A nanobody against dephospho-CoA kinase

The starting design is a 124-residue nanobody (VHH) that sits across a largely helical face of dephospho-CoA kinase from Candidatus Naiadarchaeales. Structures and outcomes here are computed, so read every effect on binding as a prediction.

Target sequence: MKIIAFVGMPGSGKTLATDFLKEKGISVFRLGDLTDDELKKRKLPRNEENERKIREELRGKFGMQVYADYAVKKLKLLDSKPYVAALDGVRSFEEYSLLKKEFGDDFCAVGLMSGAKIRHSRLHVRPERSLTKEQCVSRDESELKNLNHGSTISMADYHLINEGSDKEHFKREVLALIEKITHHKV

Starting nanobody: QVQLVESGGGLVQAGDSLRLACAASGITFSNSAMGWFRQAPGKEREYIARIGLFGSSTYYADSVKGRYTISRDNAKNTAYLQMNSLKPEDTANYYCAAIDLFDTETPLPDWAYWGQGTQVTVSS

A model of the two together, with the target as the first chain:
């Protein structure tokens, strides 16, 4: 089973690429489900403050790679393994490192590359949770400094440039790469 | 039914080494993070070390970093604390603790299971 993760800075198109795979019936495993399940157990509303608190508690108890620990256990316990699965939410270098250790060449990270100005423009104009320029810069700095996400992107097995506005072109590039990685038509 | 049993404590001299063991039963050990805590007389309990599910993630308090090494053997359901270069200040009751990542019935804010402790006394 090939395991695909899209990695990249905020606004690089990770959600869009993941949605293309969902549209093709590829199973997506969300690392964030661990936080969502914890919110439900605590009967807490889903918001940024509660999500951050739970992430910090889990990382303190289990380590910075805890979300990848969760994903590894889930994937290894599958009764019927598909030829491909996707992981959503691989961010820290610790998470990348654990996944690469546990799955070797079956784990493939795909780096989505976009210029900062383009990414910030996308984040500013999006219909939900739009960001100011200052918020975009702050979020980029947090991804790089706190999560070491630059190392994850640099270590990715493949890279795709996503700087255009043509979503169908990007979709074709993403799906063609998945076919190359898996040796299966999508 | 969950039991965590510490062993390997005792009286040693400054500069000596000790290895503590924490044998677990009644839990899914491979799904659990394992932690070590210590409490000296009249002081608050100190969180000193933790090891994640796959052994690749460790934490050490500054007070023990470089002298203590946490490890685990999932086949034996046992966590270990190797303590080197012991100081009189390390004299405490040492506790292991566990938390299961996949416990669906209980929120994960706190260490769920605790051992009874093992005493380490370091004489000068």
């Amino acid at each position: 089973m090939k395991i695909i993760a899209f990695v990249g800075m905020p606004g690089s198109g990770k959600t869009l690429a993941t949605d293309f795979l969902k549209e093709k019936g590829i199973s997506v495993f969300r690392l964030g489900d661990l936080t969502d399940d914890e919110l439900k157990k605590r009967k807490l509303p889903r918001n940024e403050e509660n999500e951050r608190k739970i992430r910090e508690e889990l990382r303190g108890k289990f380590g910075m790679q805890v979300y990848a620990d969760y994903a590894v256990k889930k994937l290894k316990l599958l009764d019927s393994k598909p030829y491909v699965a996707a992981l959503d939410g691989v961010r820290s270098f610790e998470e990348y490192s654990l996944l690469k250790k546990e799955f070797g060449d079956d784990f493939c990270a795909v780096g989505l590359m976009s210029g900062a100005k383009i990414r910030h423009s996308r984040l500013h104009v999006r219909p939900e949770r739009s960001l100011t320029k200052e918020q975009c810069v702050s979020r980029d700095e947090s991804e790089l400094k706190n999560l070491n996400h630059g190392s994850t992107i640099s270590m990715a097995d493949y890279h795709l440039i996503n700087e255009g506005s043509d979503k169908e072109h990007f979709k074709r590039e993403v799906l063609a790469l998945i076919e190359k990685i898996t040796h299966h038509k999508v | 039914q969950v039991q965590l049993v510490e062993s390997g404590g005792g009286l040693v001299q400054a500069g000596d080494s000790l290895r503590l063991a924490c044998a677990a039963s009644g839990i899914t050990f491979s799904n659990s993070a394992m932690g070590w805590f210590r409490q000296a007389p009249g002081k608050e309990r100190e969180y000193i070390a933790r090891i994640g599910l796959f052994g690749s993630s460790t934490y050490y308090a500054d007070s023990v970093k470089g002298r203590y090494t946490i490890s685990r053997d999932n086949a034996k359901n046992t966590a270990y604390l190797q303590m080197n270069s012991l100081k009189p200040e390390d004299t405490a009751n040492y506790y292991c603790a566990a938390i299961d990542l996949f416990d669906t019935e209980t929120p994960l804010p706190d260490w769920a299971y605790w051992g009874q402790g093992t005493q380490v006394t370091v004489s000068s």

Numbering is sequential along each chain, not by an antibody scheme. The nanobody's A33, R50, I99 and L101 gather around target F62, while its F54 and F102 rest against the helix carrying target Y70 and K73. Farther along CDR3, the backbone hydrogen-bonds to target E38, K41 and K61. Each variant is built on the current lead, initially this design.

1. Against the current lead, the R50→N variant is predicted to win on affinity. The CDR2 arginine lies against target K61 and F62 and bonds to the K61 backbone; asparagine bonds to the F62 backbone instead. Binder L53 gains a backbone hydrogen bond to target D69, though binder S57 loses its bond to target Q65. A short, neutral side chain plausibly sits more comfortably beside a lysine than another positive charge does. N50 is carried forward.

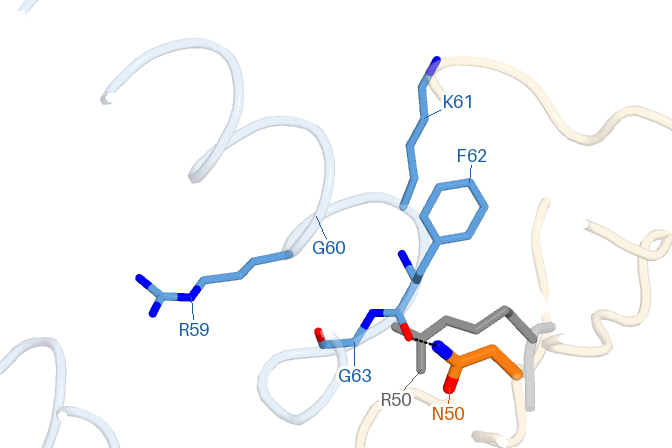
R50→N near target G60, K61 and F62, with the old side chain gray, the new one orange and target residues blue. Only one of the repeated predictions is pictured each time, with dashes for its possible hydrogen bonds; the description keeps to bonds found in a majority of the models.

2. L53→Y — predicted call: much worse. Tyrosine still touches target D69 and K73, but this CDR2 position loses its backbone bond to D69, and binder S30 and N31 lose their side-chain bonds to K73. The larger ring may crowd the neighboring CDR1. L53 stays.

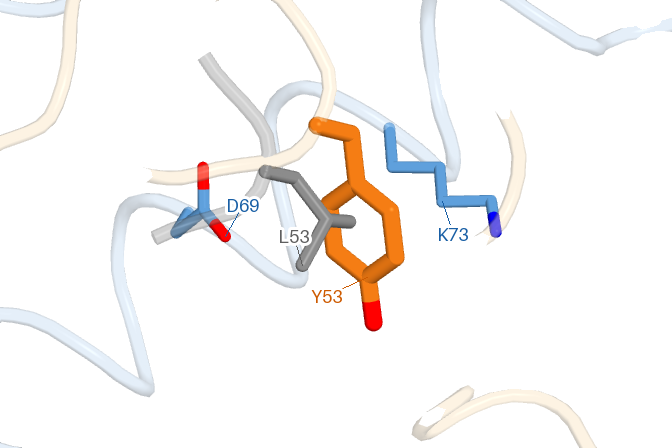
L53→Y beside target D69 and K73.

3. Consider T104→S with P109→T, both in CDR3. Relative to the current lead, predicted affinity is raised. Position 104 only grazes target K41 either way, and T109 keeps the proline's contact with target R42 and its backbone bond to target K61. Binder N50 and T58 actually lose hydrogen bonds, so the contacts don't explain the gain, and neither mutation can claim it alone. Both are kept.

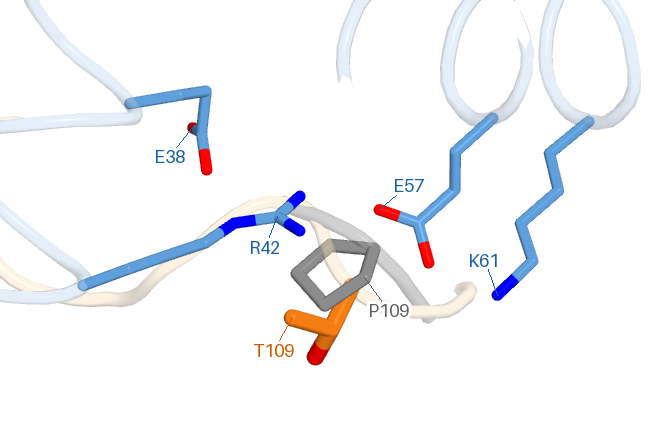
P109→T among target E38, R42, E57 and K61.

4. The N31→F variant is predicted to lose to the current lead on affinity. In CDR1, a hydrogen bond to target K73 gives way to a ring lying against target D69 and K73. The nanobody repositions, and binder S30 also lets go of K73. That lysine seems to prefer a polar partner here, and N31 is retained.

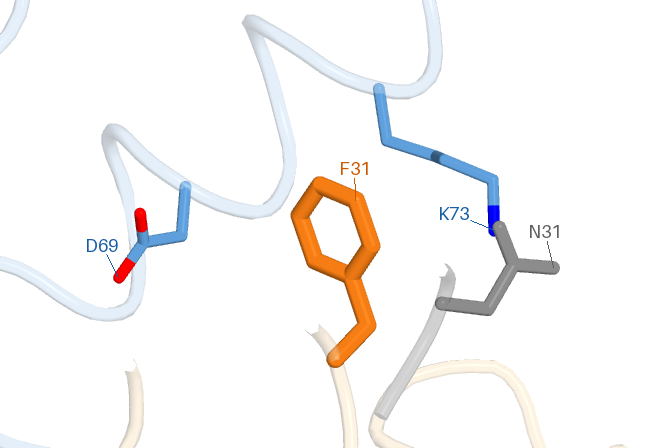
N31→F beside target D69 and K73.

5. For L108→S, the predicted call is worse. This CDR3 leucine nestles against target E38 and L58. Serine keeps the backbone bond to E38, adds a side-chain bond to it and touches target F62, but gives up the leucine's packing. The extra bond apparently cannot repay the lost nonpolar burial, so the leucine stays.

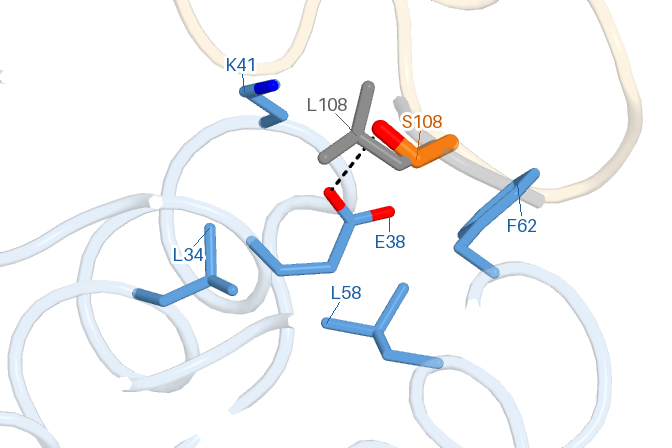
L108→S with target E38, L58 and F62.

6. Take D103→L. Predicted affinity falls far below that of the current lead. The CDR3 aspartate bonds to target K41 through its backbone; leucine makes no lasting contact, and binder S104 takes over the bond. Binder Y47 and L53 also lose their bonds to target K61 and D69. The cost may reflect this wider loosening more than the side chain itself. The lead is unchanged.

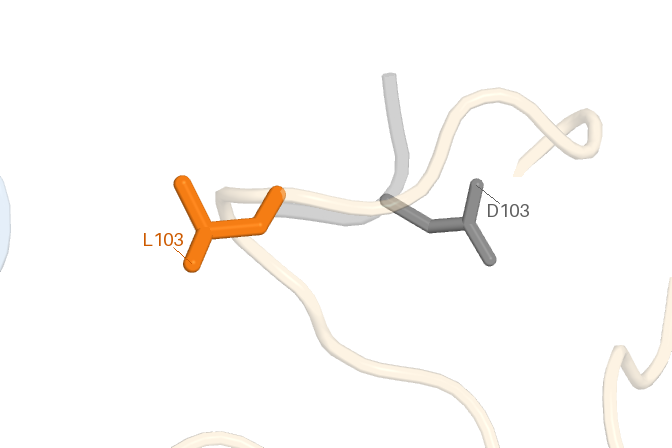
Close-up of D103→L, with no target residue near enough to draw.

7. Against the current lead, the variant with L101→N and D103→E is predicted to lose heavily. In the lead, these CDR3 positions provide a contact with target V66 and the backbone bond to target K41. The variant cannot be placed reliably, so its contacts are unknown. An amide against a valine is a plausible liability, but the mutations cannot be separated. Neither is kept.

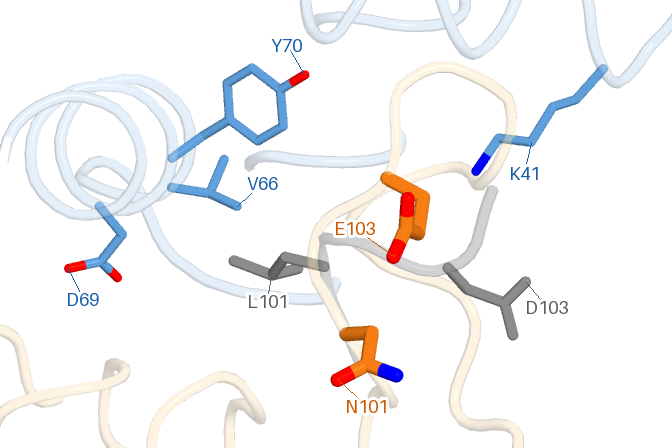
L101→N and D103→E laid onto the earlier design's pose, near target K41, V66, D69 and Y70.

8. L53→I with S104→Y — predicted call: about the same. Isoleucine still lies against target D69 and K73, without the backbone bond to D69, and Y104 only brushes target D37, K41 and Y70. Binder S30 loses its bond to K73. Unless the mutations offset each other, a compact aliphatic residue suffices at 53, and the D69 bond alone is unlikely to explain the tyrosine result in variant 2. The lead stands.

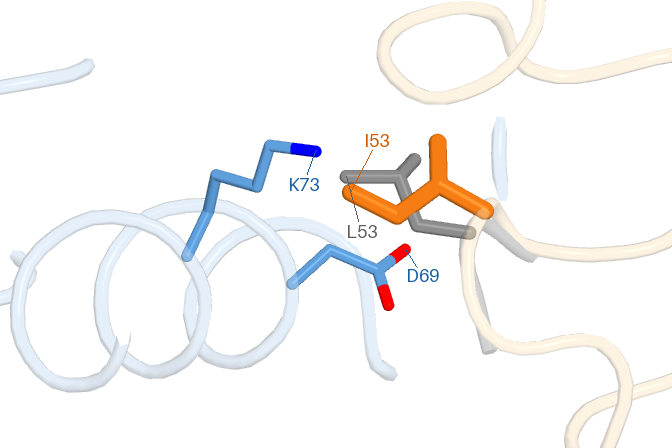
L53→I beside target D69 and K73.

9. Consider I99→F with L101→R. Relative to the current lead, predicted affinity drops sharply. The original CDR3 residues cover target F62 and V66, and the variant has no dependable binding geometry. Added bulk or a charge on this nonpolar patch could be responsible, though the pair cannot tell us which. Both are dropped.

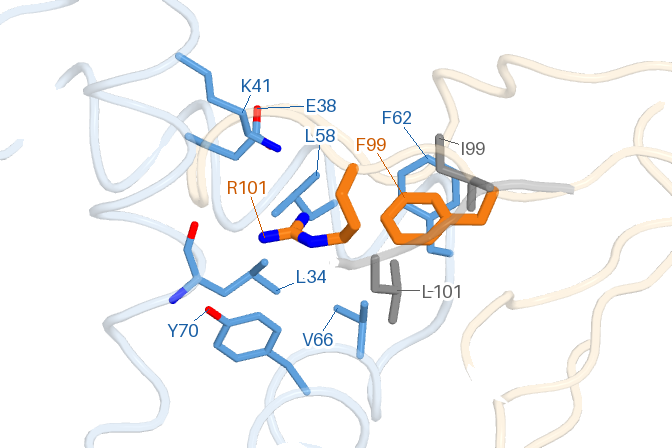
I99→F and L101→R laid onto the earlier design's pose, near target L34, F62, V66 and Y70.

10. Against the current lead, W111→F is predicted to win on affinity. Both rings, late in CDR3, meet target F62. With phenylalanine, binder A33 regains its contact with F62, while binder F54 loses one with target K76. The smaller ring may let the nanobody close more snugly around F62. This variant becomes the lead.

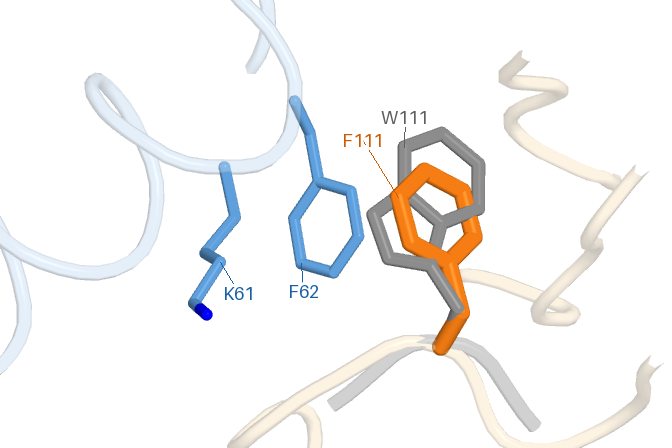
W111→F beside target K61 and F62.

11. For L53→Q, the predicted call is much worse. Leucine rests against target D69 and bonds to it through the backbone, whereas the glutamine variant finds no convincing placement. Taken with tyrosine and isoleucine, this suggests that position 53 needs to be both compact and nonpolar. L53 remains.

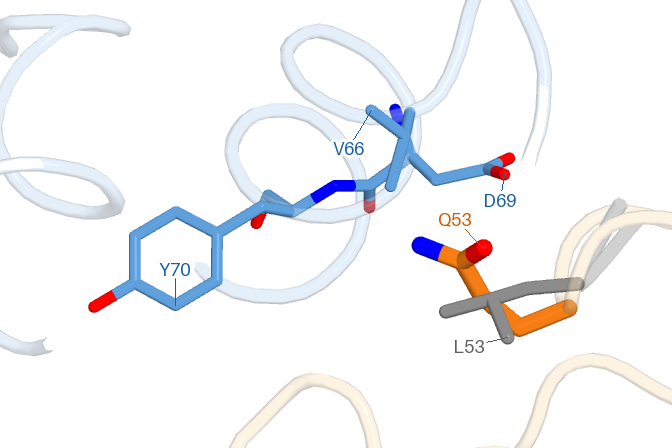
L53→Q laid onto the earlier design's pose, near target V66, D69 and Y70.

12. Take N31→V. Predicted affinity is lower than the current lead's. Valine touches target K73 but cannot hydrogen-bond through its side chain. As with phenylalanine, the nanobody moves, and binder S30, Y47 and L53 lose their bonds to target K73, K61 and D69. Similar results from a large and a small hydrophobe point to lost polarity more than size. N31 stays.

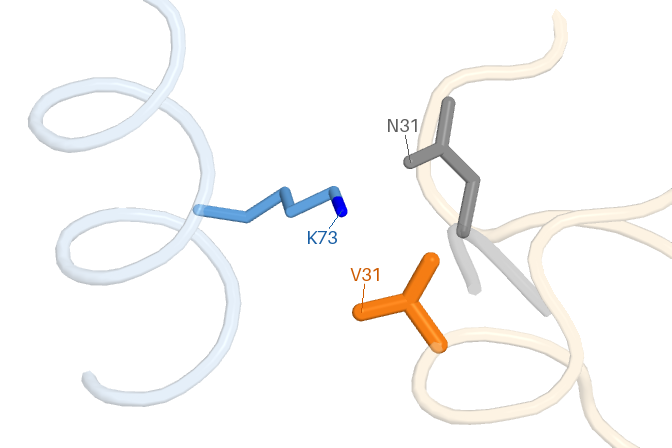
N31→V beside target K73.

13. The S56→T variant is predicted to tie with the current lead. Either CDR2 residue leans on target K101, and the added methyl group brings no new contact. Serine is retained.

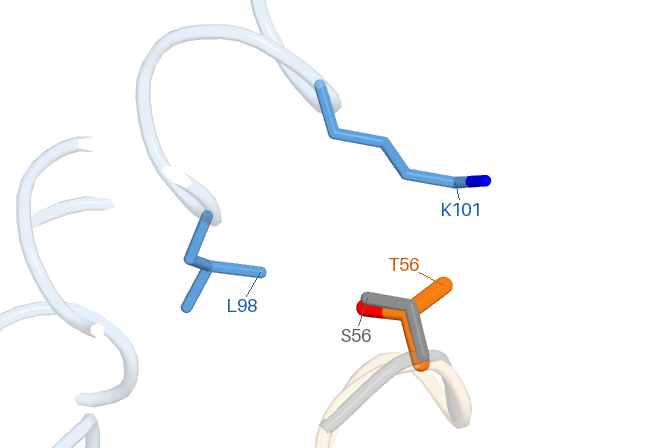
S56→T near target L98 and K101.

14. F54→W with F102→Y — predicted call: worse. In CDR2, F54 sits among target D69, V72, K73, L98 and E102; tryptophan lies instead along target F62, G63, Q65, V66 and D69 as the nanobody reseats. In CDR3, Y102 adds hydrogen bonds to target D69 and the Y70 backbone but leaves target K74. Either the larger ring or the new hydroxyl could drive the move, and the new bonds apparently do not compensate. Both phenylalanines stay.

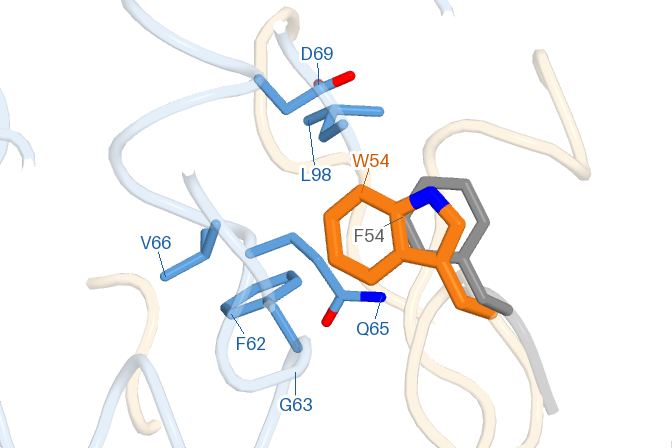
F54→W with the old binder laid onto the new pose, near target F62, Q65, V66, D69 and L98.

15. Consider T106→S. Relative to the current lead, predicted affinity is essentially unchanged. This CDR3 position bonds to target K41 through its backbone, which serine does equally well, so the methyl group seems dispensable. The lead keeps T106.

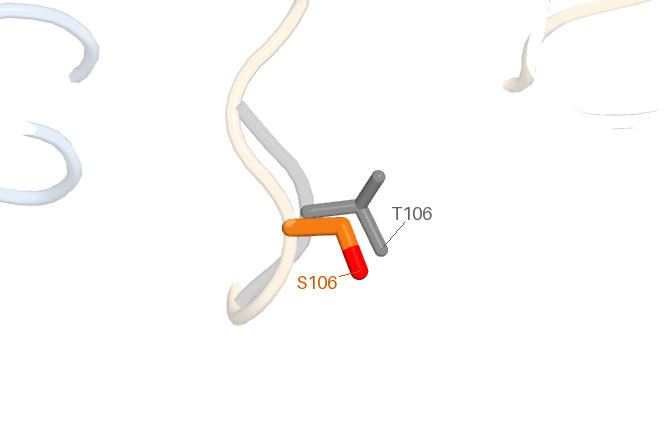
Close-up of T106→S, with no target residue near enough to draw.

16. Against the current lead, which now carries F111, D103→L is predicted to tie. This time leucine preserves the backbone bond to target K41. Binder T58 picks up target M64 and Q65, while binder S56, S57 and F102 shed contacts. The contrast with variant 6 suggests that the aspartate's charge is not essential, and that the effect depends on how the surrounding loop settles. D103 is retained.

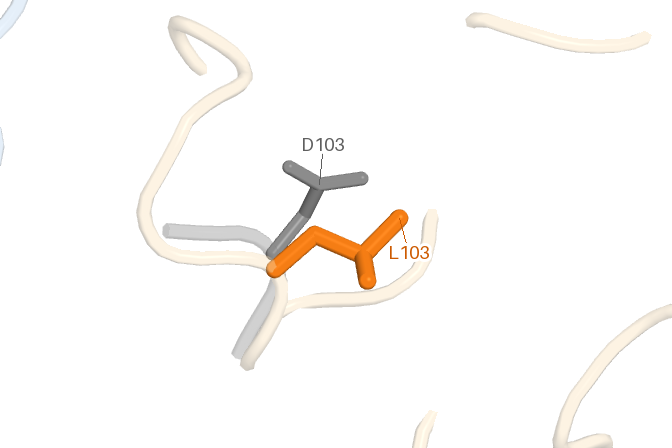
Close-up of D103→L, with no target residue close enough to show.

17. For S30→A, the predicted call is no real difference. Removing the CDR1 hydroxyl removes its bond to target K73, leaving only a glancing contact. Binder N50 gains a bond to the target K61 backbone, and binder P107 leaves target R42. The S30 bond looks expendable, perhaps because binder N31 still engages the lysine. The lead stands.

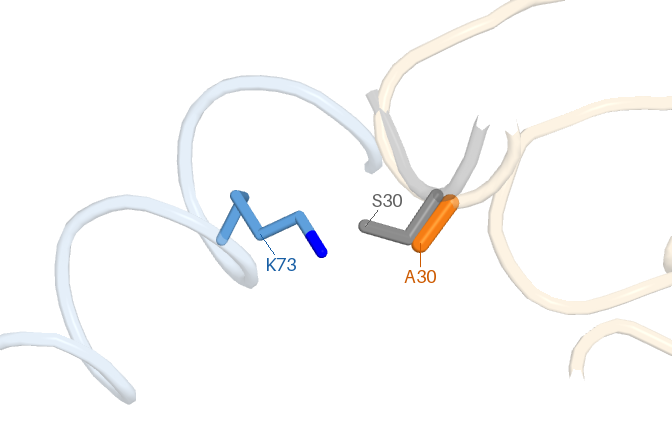
S30→A beside target K73.

18. Take T58→N. Predicted affinity rises above the current lead's. The CDR2 threonine has no persistent partner, whereas asparagine hydrogen-bonds to target Q65 and touches target E94. Binder N50 gains a bond to the target K61 backbone, binder F54 gains a backbone bond to target K101, and binder S56 moves from that lysine to Q65. The amide's extra reach probably helps secure this polar edge. N58 is kept.

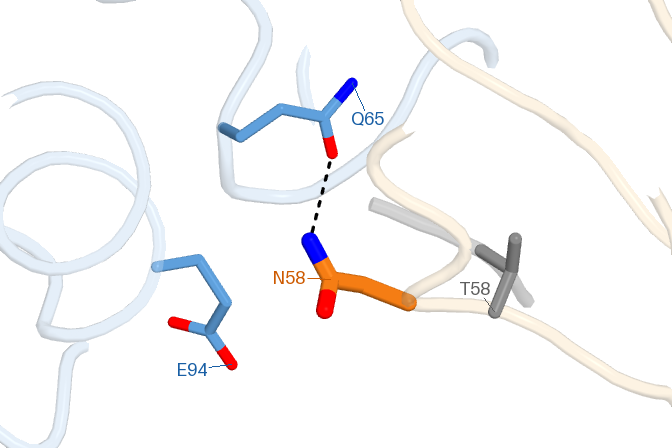
T58→N with target Q65 and E94.

The best design overall carries R50→N, T58→N, T104→S, P109→T and W111→F. It is predicted to bind far better than the starting design, and its interface is modeled with confidence.

Final nanobody: QVQLVESGGGLVQAGDSLRLACAASGITFSNSAMGWFRQAPGKEREYIANIGLFGSSNYYADSVKGRYTISRDNAKNTAYLQMNSLKPEDTANYYCAAIDLFDSETPLTDFAYWGQGTQVTVSS

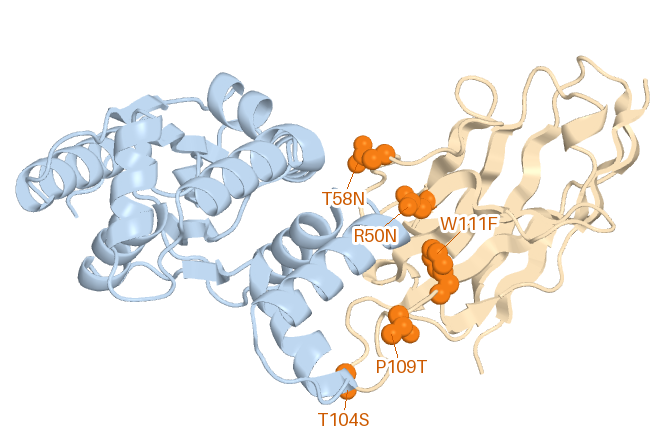
The whole final complex, with the target pale blue, the nanobody pale orange and the side chains that differ from the start as orange spheres.

For this target, the predictions favor a close-fitting nonpolar center. Binder A33, I99 and F111 surround target F62, with phenylalanine preferred to tryptophan at 111. Binder L101 covers target V66, and binder L108 lies against target L58. Along the helix bearing target D69 and K73, the favored arrangement is a compact aliphatic residue at binder position 53 and phenylalanines at 54 and 102, although those rings were only changed together.

Around that center, the predictions favor short, neutral amides: binder N31 for target K73, N50 for the target K61 backbone and N58 for target Q65. Binder Y47 and D110 also engage K61, the latter through a salt bridge. Target K41 is held by the CDR3 backbone, so the loop's shape probably matters more there than its side chains. Binder positions 30, 56 and 106 tolerate the small changes tried, and S104 and T109 are supported only as a pair.

The predictions argue against hydrophobes at binder position 31, arginine at 50, tyrosine or glutamine at 53, and serine at 108. Polar or charged residues at 101 are also suspect, though each came with a second mutation. Above all, they discourage trading established nonpolar packing for an extra hydrogen bond.